Researcher: The target is a type II toxin-antitoxin system PemK/MazF family toxin from Flammeovirga yaeyamensis.

Target sequence: MLKKYQMYWVDLTPQNNKKNEMTGKERPCVIFENDLILNANGNTVCYAIPITTKVTGNTILGVQLSKLVTGLPQDSEIVLTQMRVISKDRLRDFIISLPKEKQNELDKKMKFMLDI

Starting binder: DDEDEDEEDDDRYANLTPDEVREQVDYVFKNETGPEAVAARKELLEVIDSGEINPRTLRLMIKAQREHYAGNPTIKAKLDELREKLKAKRAAQ

Predicted starting complex, target first:
Amino acid sequence: MLKKYQMYWVDLTPQNNKKNEMTGKERPCVIFENDLILNANGNTVCYAIPITTKVTGNTILGVQLSKLVTGLPQDSEIVLTQMRVISKDRLRDFIISLPKEKQNELDKKMKFMLDI
Amino acid sequence: DDEDEDEEDDDRYANLTPDEVREQVDYVFKNETGPEAVAARKELLEVIDSGEINPRTLRLMIKAQREHYAGNPTIKAKLDELREKLKAKRAAQ
């Protein structure tokens, strides 16, 4: 069962990409969607926010993640403006659920981005 | 440096519950009050408190912390102690 704030490795390889077997096409993403919608019968997609190692350090629309908490190879940043719909079939290995402090920060910045 | 450097050892901490891991972290860091020790303990507990433990993530996280705190012999020793206690706890299962 999927849950909001879970981080997964996600295959972001474009459709018809002949390099589907290329290493490094997986990117960490955070699931950001109401749990009832996320797990509704027949729903094959979810909203996910990509994470990048090209850390800007301080953005209104970025959430910083330490490798000491995520276990990822590098410090990283959740990039709110890159939120997108993905097929659940693209989800790969589970990483962590975001710590509560980061969940709260993500919610606050998403409310700001969406003006709600 | 006693650590097994097998990057593919995803079973090292398999089948440990969040409560079991938390117990070992709390015990190992019980009397450590320095700012780096407080930070290291908080980082470990944040992963544990997020829910179900991914054994691979836990292994990678402890490795990353050991590298990050390599200049602090006290923290490095505590992380080594934590690894041994978690391995022993798993082996007893």

Modeller: All structures and binding outcomes here are computed predictions, and none has been measured.

Researcher: What does E43L do in the binder's helix 3?

Modeller: The predicted effect is neutral, so the starting design remains the running best. Glu43 rests against the target's Leu68 and Val69, while leucine reaches only Leu68. Binder Gln65 gains a hydrogen bond to that residue's backbone, perhaps offsetting the loss.

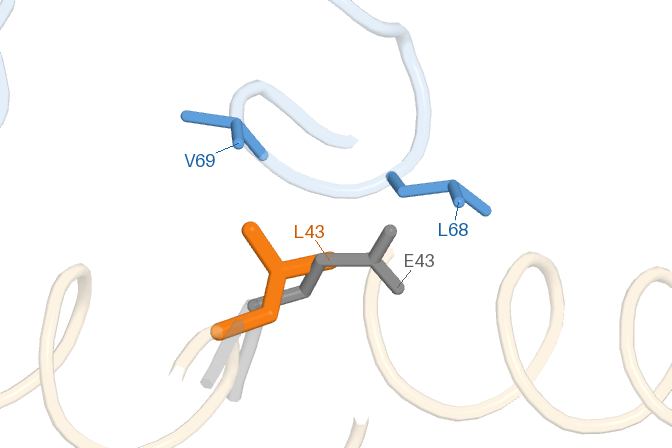
E43L beside target Leu68 and Val69, with the old side chain gray, the new one orange and target residues blue. In every panel, a dashed line is a polar contact in that particular model; the text counts only contacts that most of the models share.

Researcher: And N54R, in the loop after that helix?

Modeller: The predicted effect is strongly negative. Asn54 lies against the target's Phe94 and hydrogen-bonds to its backbone. With arginine the binder has no reliable placement, possibly because a long, charged side chain cannot reproduce that close fit.

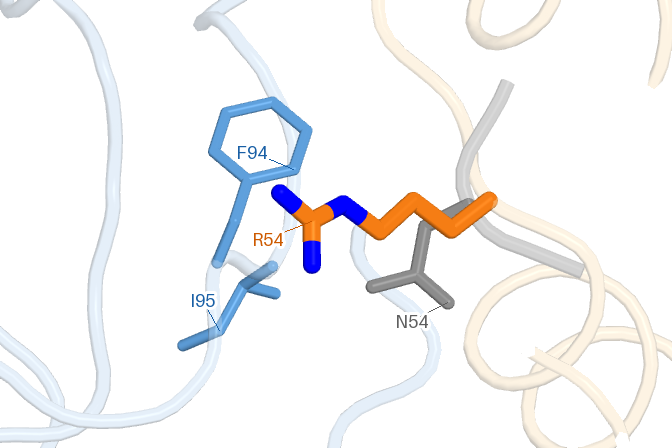
N54R with target Phe94 and Ile95.

Researcher: What about S50L, in helix 3?

Modeller: It has a large negative predicted effect. Ser50 touches the target's Ser97 and hydrogen-bonds to its backbone, whereas the leucine design finds no dependable binding mode. Losing the small polar hydroxyl may be the cause.

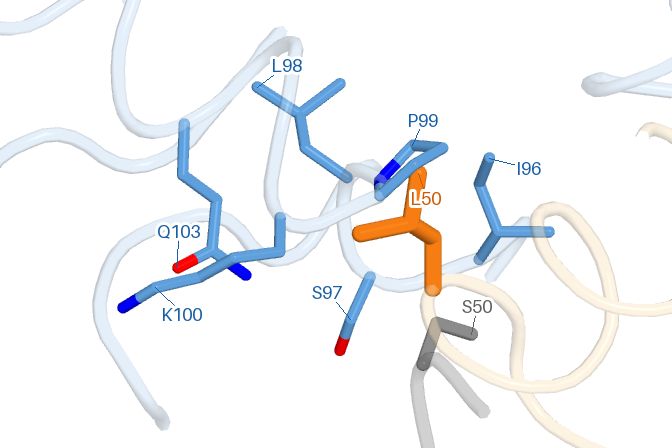
S50L laid onto the earlier pose, near target Ile96 through Lys100 and Gln103.

Researcher: How does T57Y fare in helix 4?

Modeller: The predicted effect is sharply negative. Thr57 sits against the target's Ile95 and hydrogen-bonds to its backbone. Tyrosine also has a hydroxyl, but at the far end of a ring, probably too distant to serve. The complex becomes uncertain.

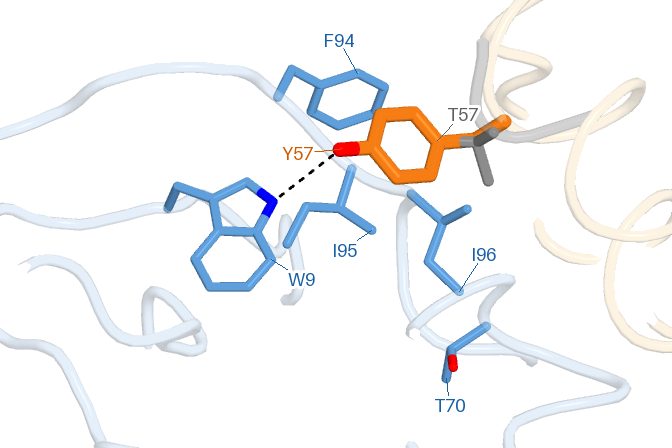
T57Y among target Trp9, Thr70, Phe94, Ile95 and Ile96.

Researcher: And L60R, a turn further along?

Modeller: The predicted effect is negative by a wide margin. Leu60 covers the target's Gly71, and arginine leaves no convincing arrangement. Glycine offers no side chain to pair with a charge, so a nonpolar neighbour plausibly suits it better.

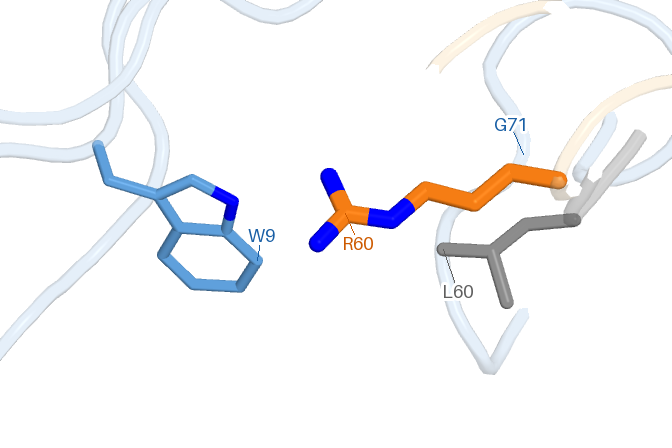
L60R laid onto the earlier pose, near target Trp9 and Gly71.

Researcher: What happens with L86A, in helix 5?

Modeller: The predicted effect is strongly positive, and this becomes the running best. Neither leucine nor alanine keeps a steady hold on the target, yet the binder shifts. Its Phe29 and Ala40 now meet target Leu68, Glu43 trades Leu68 for Pro99, Val47 leaves Val69, and Glu46 no longer sits close to the like-charged Glu101. The smaller side chain may change how the helices settle, but the contacts do not show how.

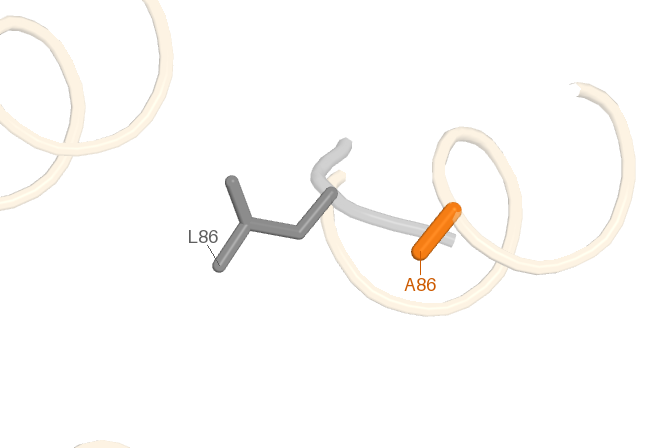
L86A with the old binder laid onto the new pose and no target residue close enough to draw.

Researcher: What does E46Q do, back in helix 3?

Modeller: Its predicted effect is positive, so the running best now carries L86A and E46Q. Glu46 touches the target's Pro99 and Lys100 and hydrogen-bonds to the Lys100 backbone. Glutamine keeps all that and adds a bond to the Glu101 backbone. A neutral amide can both donate and accept hydrogen bonds, which may suit this spot. Elsewhere, binder Glu36 takes over from Phe29 at target Leu68, Val47 gains Pro99, and Asn54 loses its backbone bond.

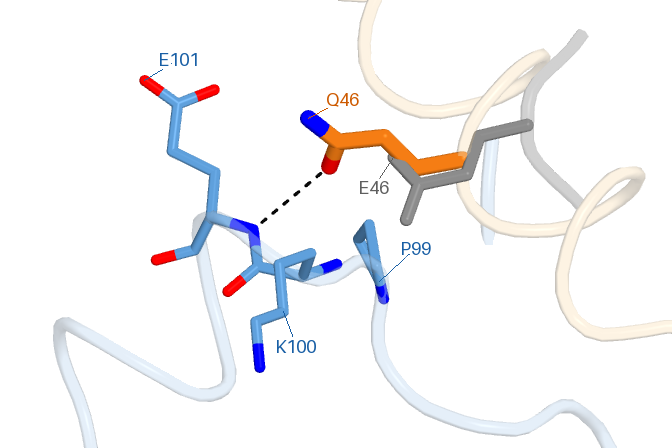
E46Q with target Pro99, Lys100 and Glu101.

Researcher: Suppose K42N, Q46W and V47M come together in that helix.

Modeller: Their predicted effect is heavily negative. Lys42 forms a salt bridge with the target's Glu101, Gln46 bonds to the backbone there, and Val47 nestles against Ile96 and Pro99. The edits remove a charge and add bulk, and no trustworthy complex emerges. The blame cannot be assigned to any one of them.

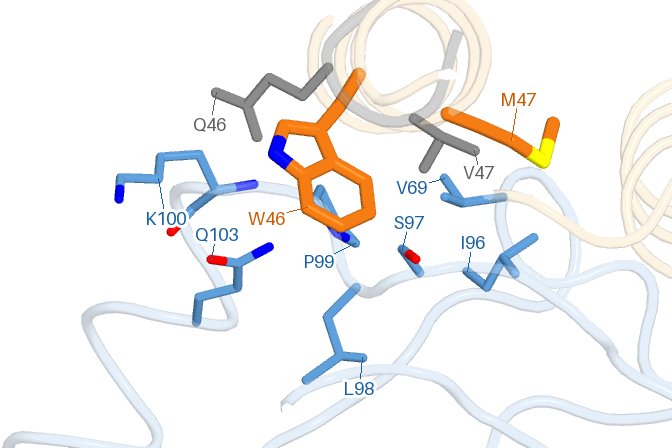
Q46W and V47M laid onto the earlier pose, near target Val69, Ile96 through Lys100, and Gln103.

Researcher: And Q65L, in helix 4?

Modeller: A large negative effect is predicted. Gln65 both touches the target's Leu68 and hydrogen-bonds to its backbone. Leucine might seem a natural partner for another leucine, but its side chain cannot hydrogen-bond, which may be why the binder's position becomes unclear.

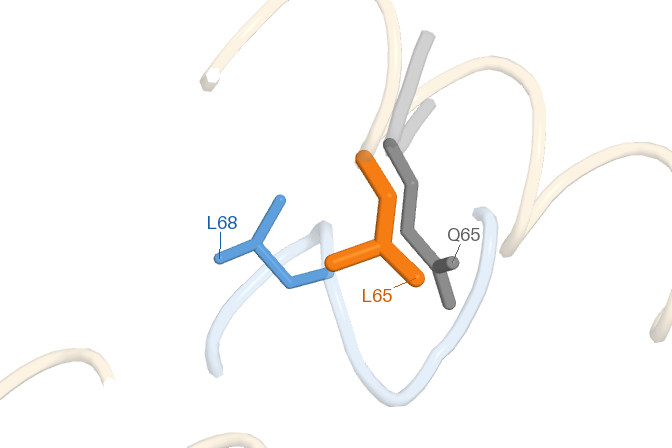
Q65L beside target Leu68.

Researcher: What does E43L do on the present running best?

Modeller: Here the predicted effect is strongly negative. Glu43 lies on the target's Val69 and Pro99, near the like-charged Glu101. Leucine removes that charge but contacts Leu68 and Val69, giving up Pro99. The binder also loses the contacts of Glu36 with Leu68 and Gln46 with Lys100, and a hydrogen bond from Glu52 to target Gln6. Those losses may outweigh any electrostatic relief.

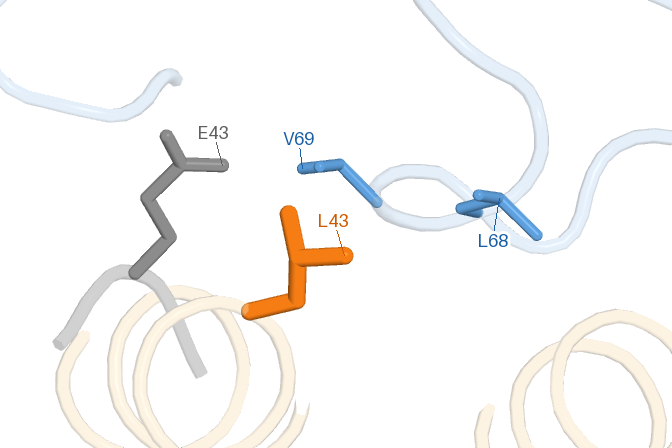
E43L near target Leu68 and Val69, with the old binder laid onto the new pose.

Researcher: How about E36H in helix 3, with Q65A and Y69L in helix 4?

Modeller: The predicted effect is very negative. All three original residues touch the target's Leu68, and with them replaced the binder has no settled position. Alanine, like leucine before it, removes the Gln65 amide, though this design cannot separate that from the other edits.

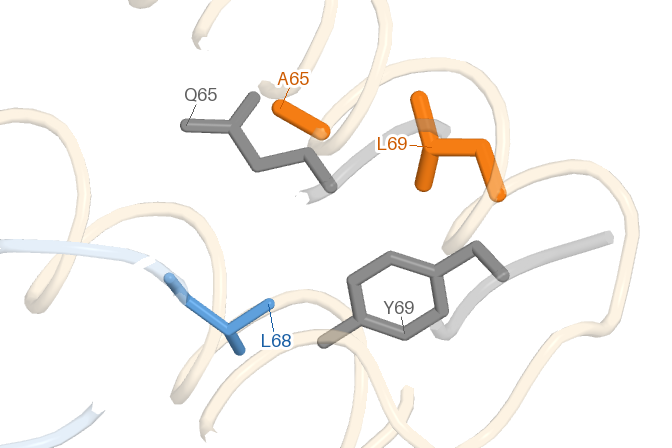
Q65A and Y69L laid onto the earlier pose, beside target Leu68.

Researcher: And E36D, V47L and T57N together?

Modeller: They have a large negative predicted effect. The shorter Asp36 loses the target's Leu68, Leu47 adds Ser97 to its contacts, and Asn57 hydrogen-bonds to the backbone of Thr70 instead of Ile95. The binder shifts, breaking the salt bridge from its Lys42 to Glu101. Chemically modest edits seem able, jointly, to pull the interface out of register.

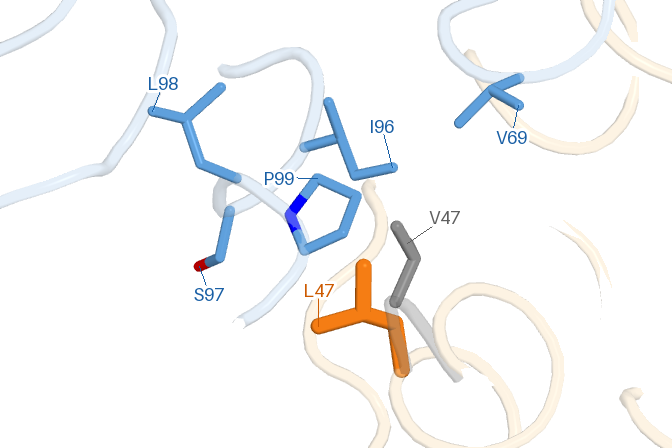
V47L with target Val69, Ile96, Ser97, Leu98 and Pro99.

Researcher: What about V21L, in helix 2?

Modeller: The predicted effect is negligible, and the running best stands. Neither side chain consistently reaches the target. Binder Glu43 gains a salt bridge to target Lys102 while Gln65 loses its bond to Leu68, among other exchanges that apparently balance.

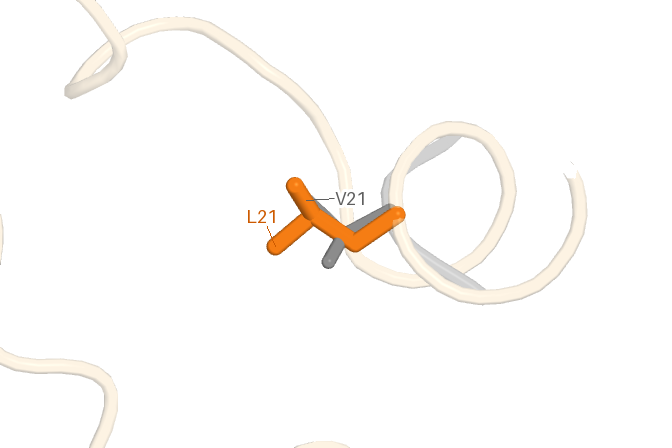
V21L, with no target residue close enough to draw.

Researcher: And K42R, in helix 3?

Modeller: Its predicted effect is neutral, so lysine stays. Arginine preserves the salt bridge with the target's Glu101, though not the packing against it. Either positive side chain appears to serve.

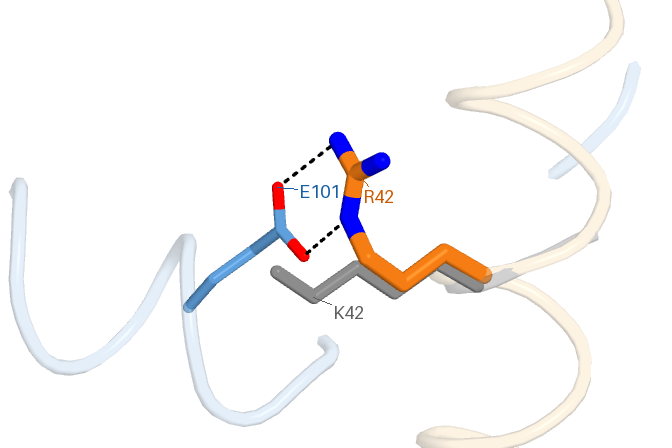
K42R with target Glu101.

Researcher: How does S50A compare?

Modeller: The predicted effect is strongly negative. Ser50 by now only grazes the target's Ser97, while alanine settles against Ser97 and Pro99. However, binder Glu36 and Ala40 lose Leu68, and the Lys42 salt bridge disappears. Since both a larger and a smaller nonpolar residue fare badly, serine's polarity may matter more than size.

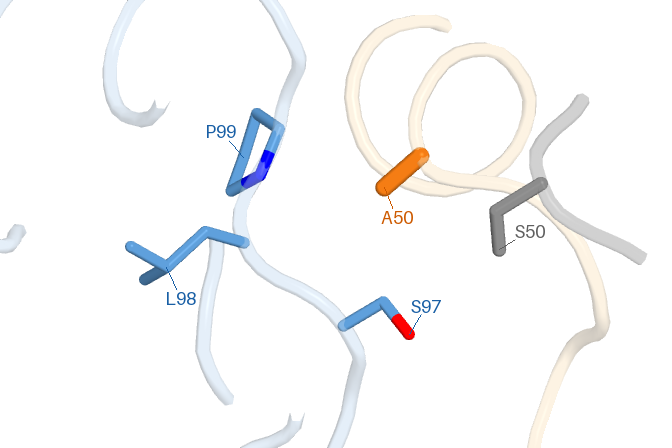
S50A with target Ser97, Leu98 and Pro99.

Researcher: What does N54P do to the loop?

Modeller: It brings a large negative predicted effect. Asn54 has only marginal contact with the target's Phe94, and proline lies against both Phe94 and Ile95. But binder Gln46 loses its Lys100 contact and its bond to the Glu101 backbone, and Glu36 leaves Leu68. As with arginine, asparagine's shape or polarity may be missed, perhaps in setting the loop's geometry.

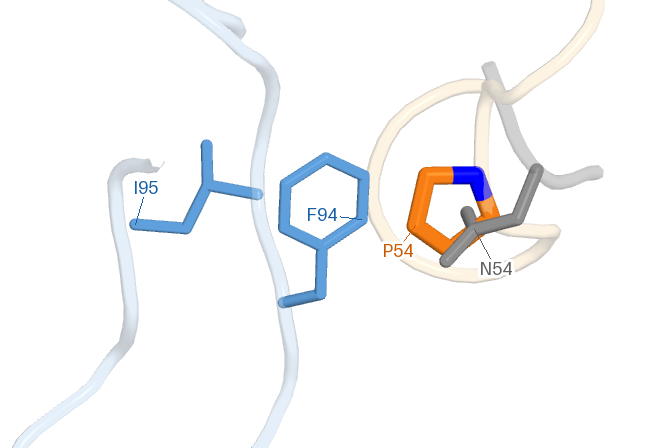
N54P with target Phe94 and Ile95.

Researcher: And A40T and E43L in helix 3, with M61I in helix 4?

Modeller: The predicted effect is positive, and all three join the running best. Thr40 only brushes the target's Leu68 and Val69, whereas alanine rested on Leu68. Leu43 now keeps Val69 and Pro99 and touches Glu101 without a like charge. Ile61 extends methionine's Val69 contact to Thr70, and Gln46 gains another hydrogen bond to Glu101. E43L alone was neutral once and harmful once, so its value seems to depend on its surroundings, and no single edit earns the credit.

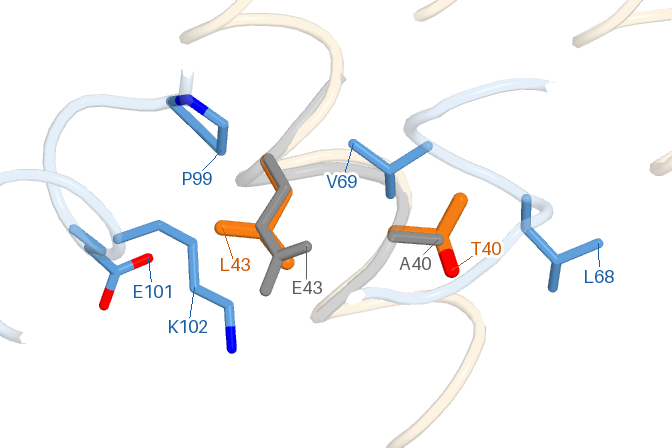
E43L and A40T near target Leu68, Val69, Pro99, Glu101 and Lys102.

Researcher: What about E36Y, Q46W and T57M?

Modeller: Together their predicted effect is severely negative, with no credible placement on the target. They replace Glu36 at target Leu68, the Gln46 hydrogen bonds to Lys100 and Glu101, and the Thr57 bond to Ile95. Bulkier residues may fit these polar anchor points poorly, but their separate effects are unresolved.

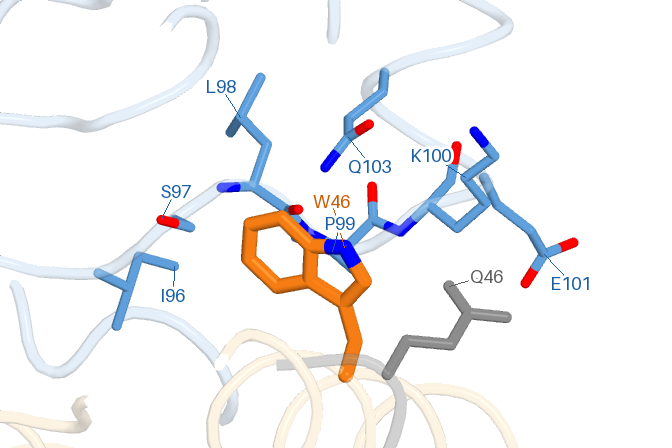
Q46W laid onto the earlier pose, near target Ile96 through Glu101 and Gln103.

Researcher: Which design is best overall?

Modeller: The one carrying A40T, E43L, E46Q, M61I and L86A. It is predicted to be far better than the start, with a confidently modelled interface.

Final binder: DDEDEDEEDDDRYANLTPDEVREQVDYVFKNETGPEAVATRKLLLQVIDSGEINPRTLRLIIKAQREHYAGNPTIKAKLDELREKAKAKRAAQ

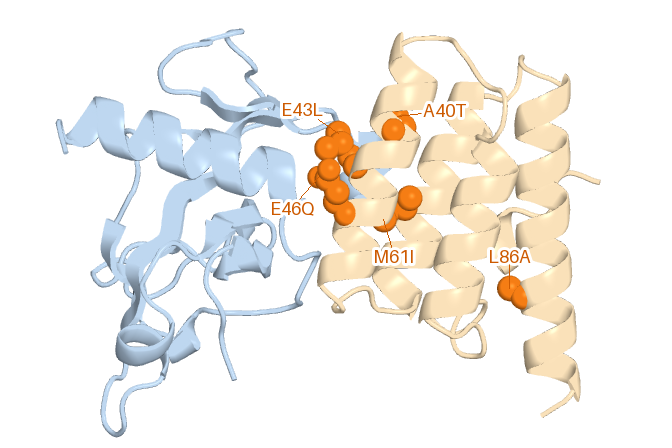
The final complex, with the target pale blue, the binder pale orange and side chains that differ from the start as orange spheres.

Researcher: What does this target want from a binder?

Modeller: The predictions favor nonpolar packing framed by hydrogen bonds to the target's backbone, mostly from helices 3 and 4. Binder Leu43, Leu44 and Ile61 cover target Val69, Val47 meets Ile96 and Pro99, and Leu60 covers Gly71. Target Leu68 is surrounded by binder Glu36, Gln65, His68 and Tyr69.

For the backbone bonds, they favor glutamine at binder position 46 for Lys100 and Glu101, threonine at 57 for Ile95, and glutamine at 65 for Leu68. Position 42 suits lysine or arginine opposite target Glu101. Ser50 and Asn54 are worth keeping despite their light contact, as is Ala86 away from the interface.

The predictions argue against nonpolar replacements at 50 or 65, arginine or proline at 54, tyrosine at 57 and arginine at 60. Tryptophan at 46 is suspect, though it appears only alongside other edits. Leucine at 43 is favored only in the design that also has Thr40 and Ile61, and extra local packing is no predicted gain when it costs contacts elsewhere.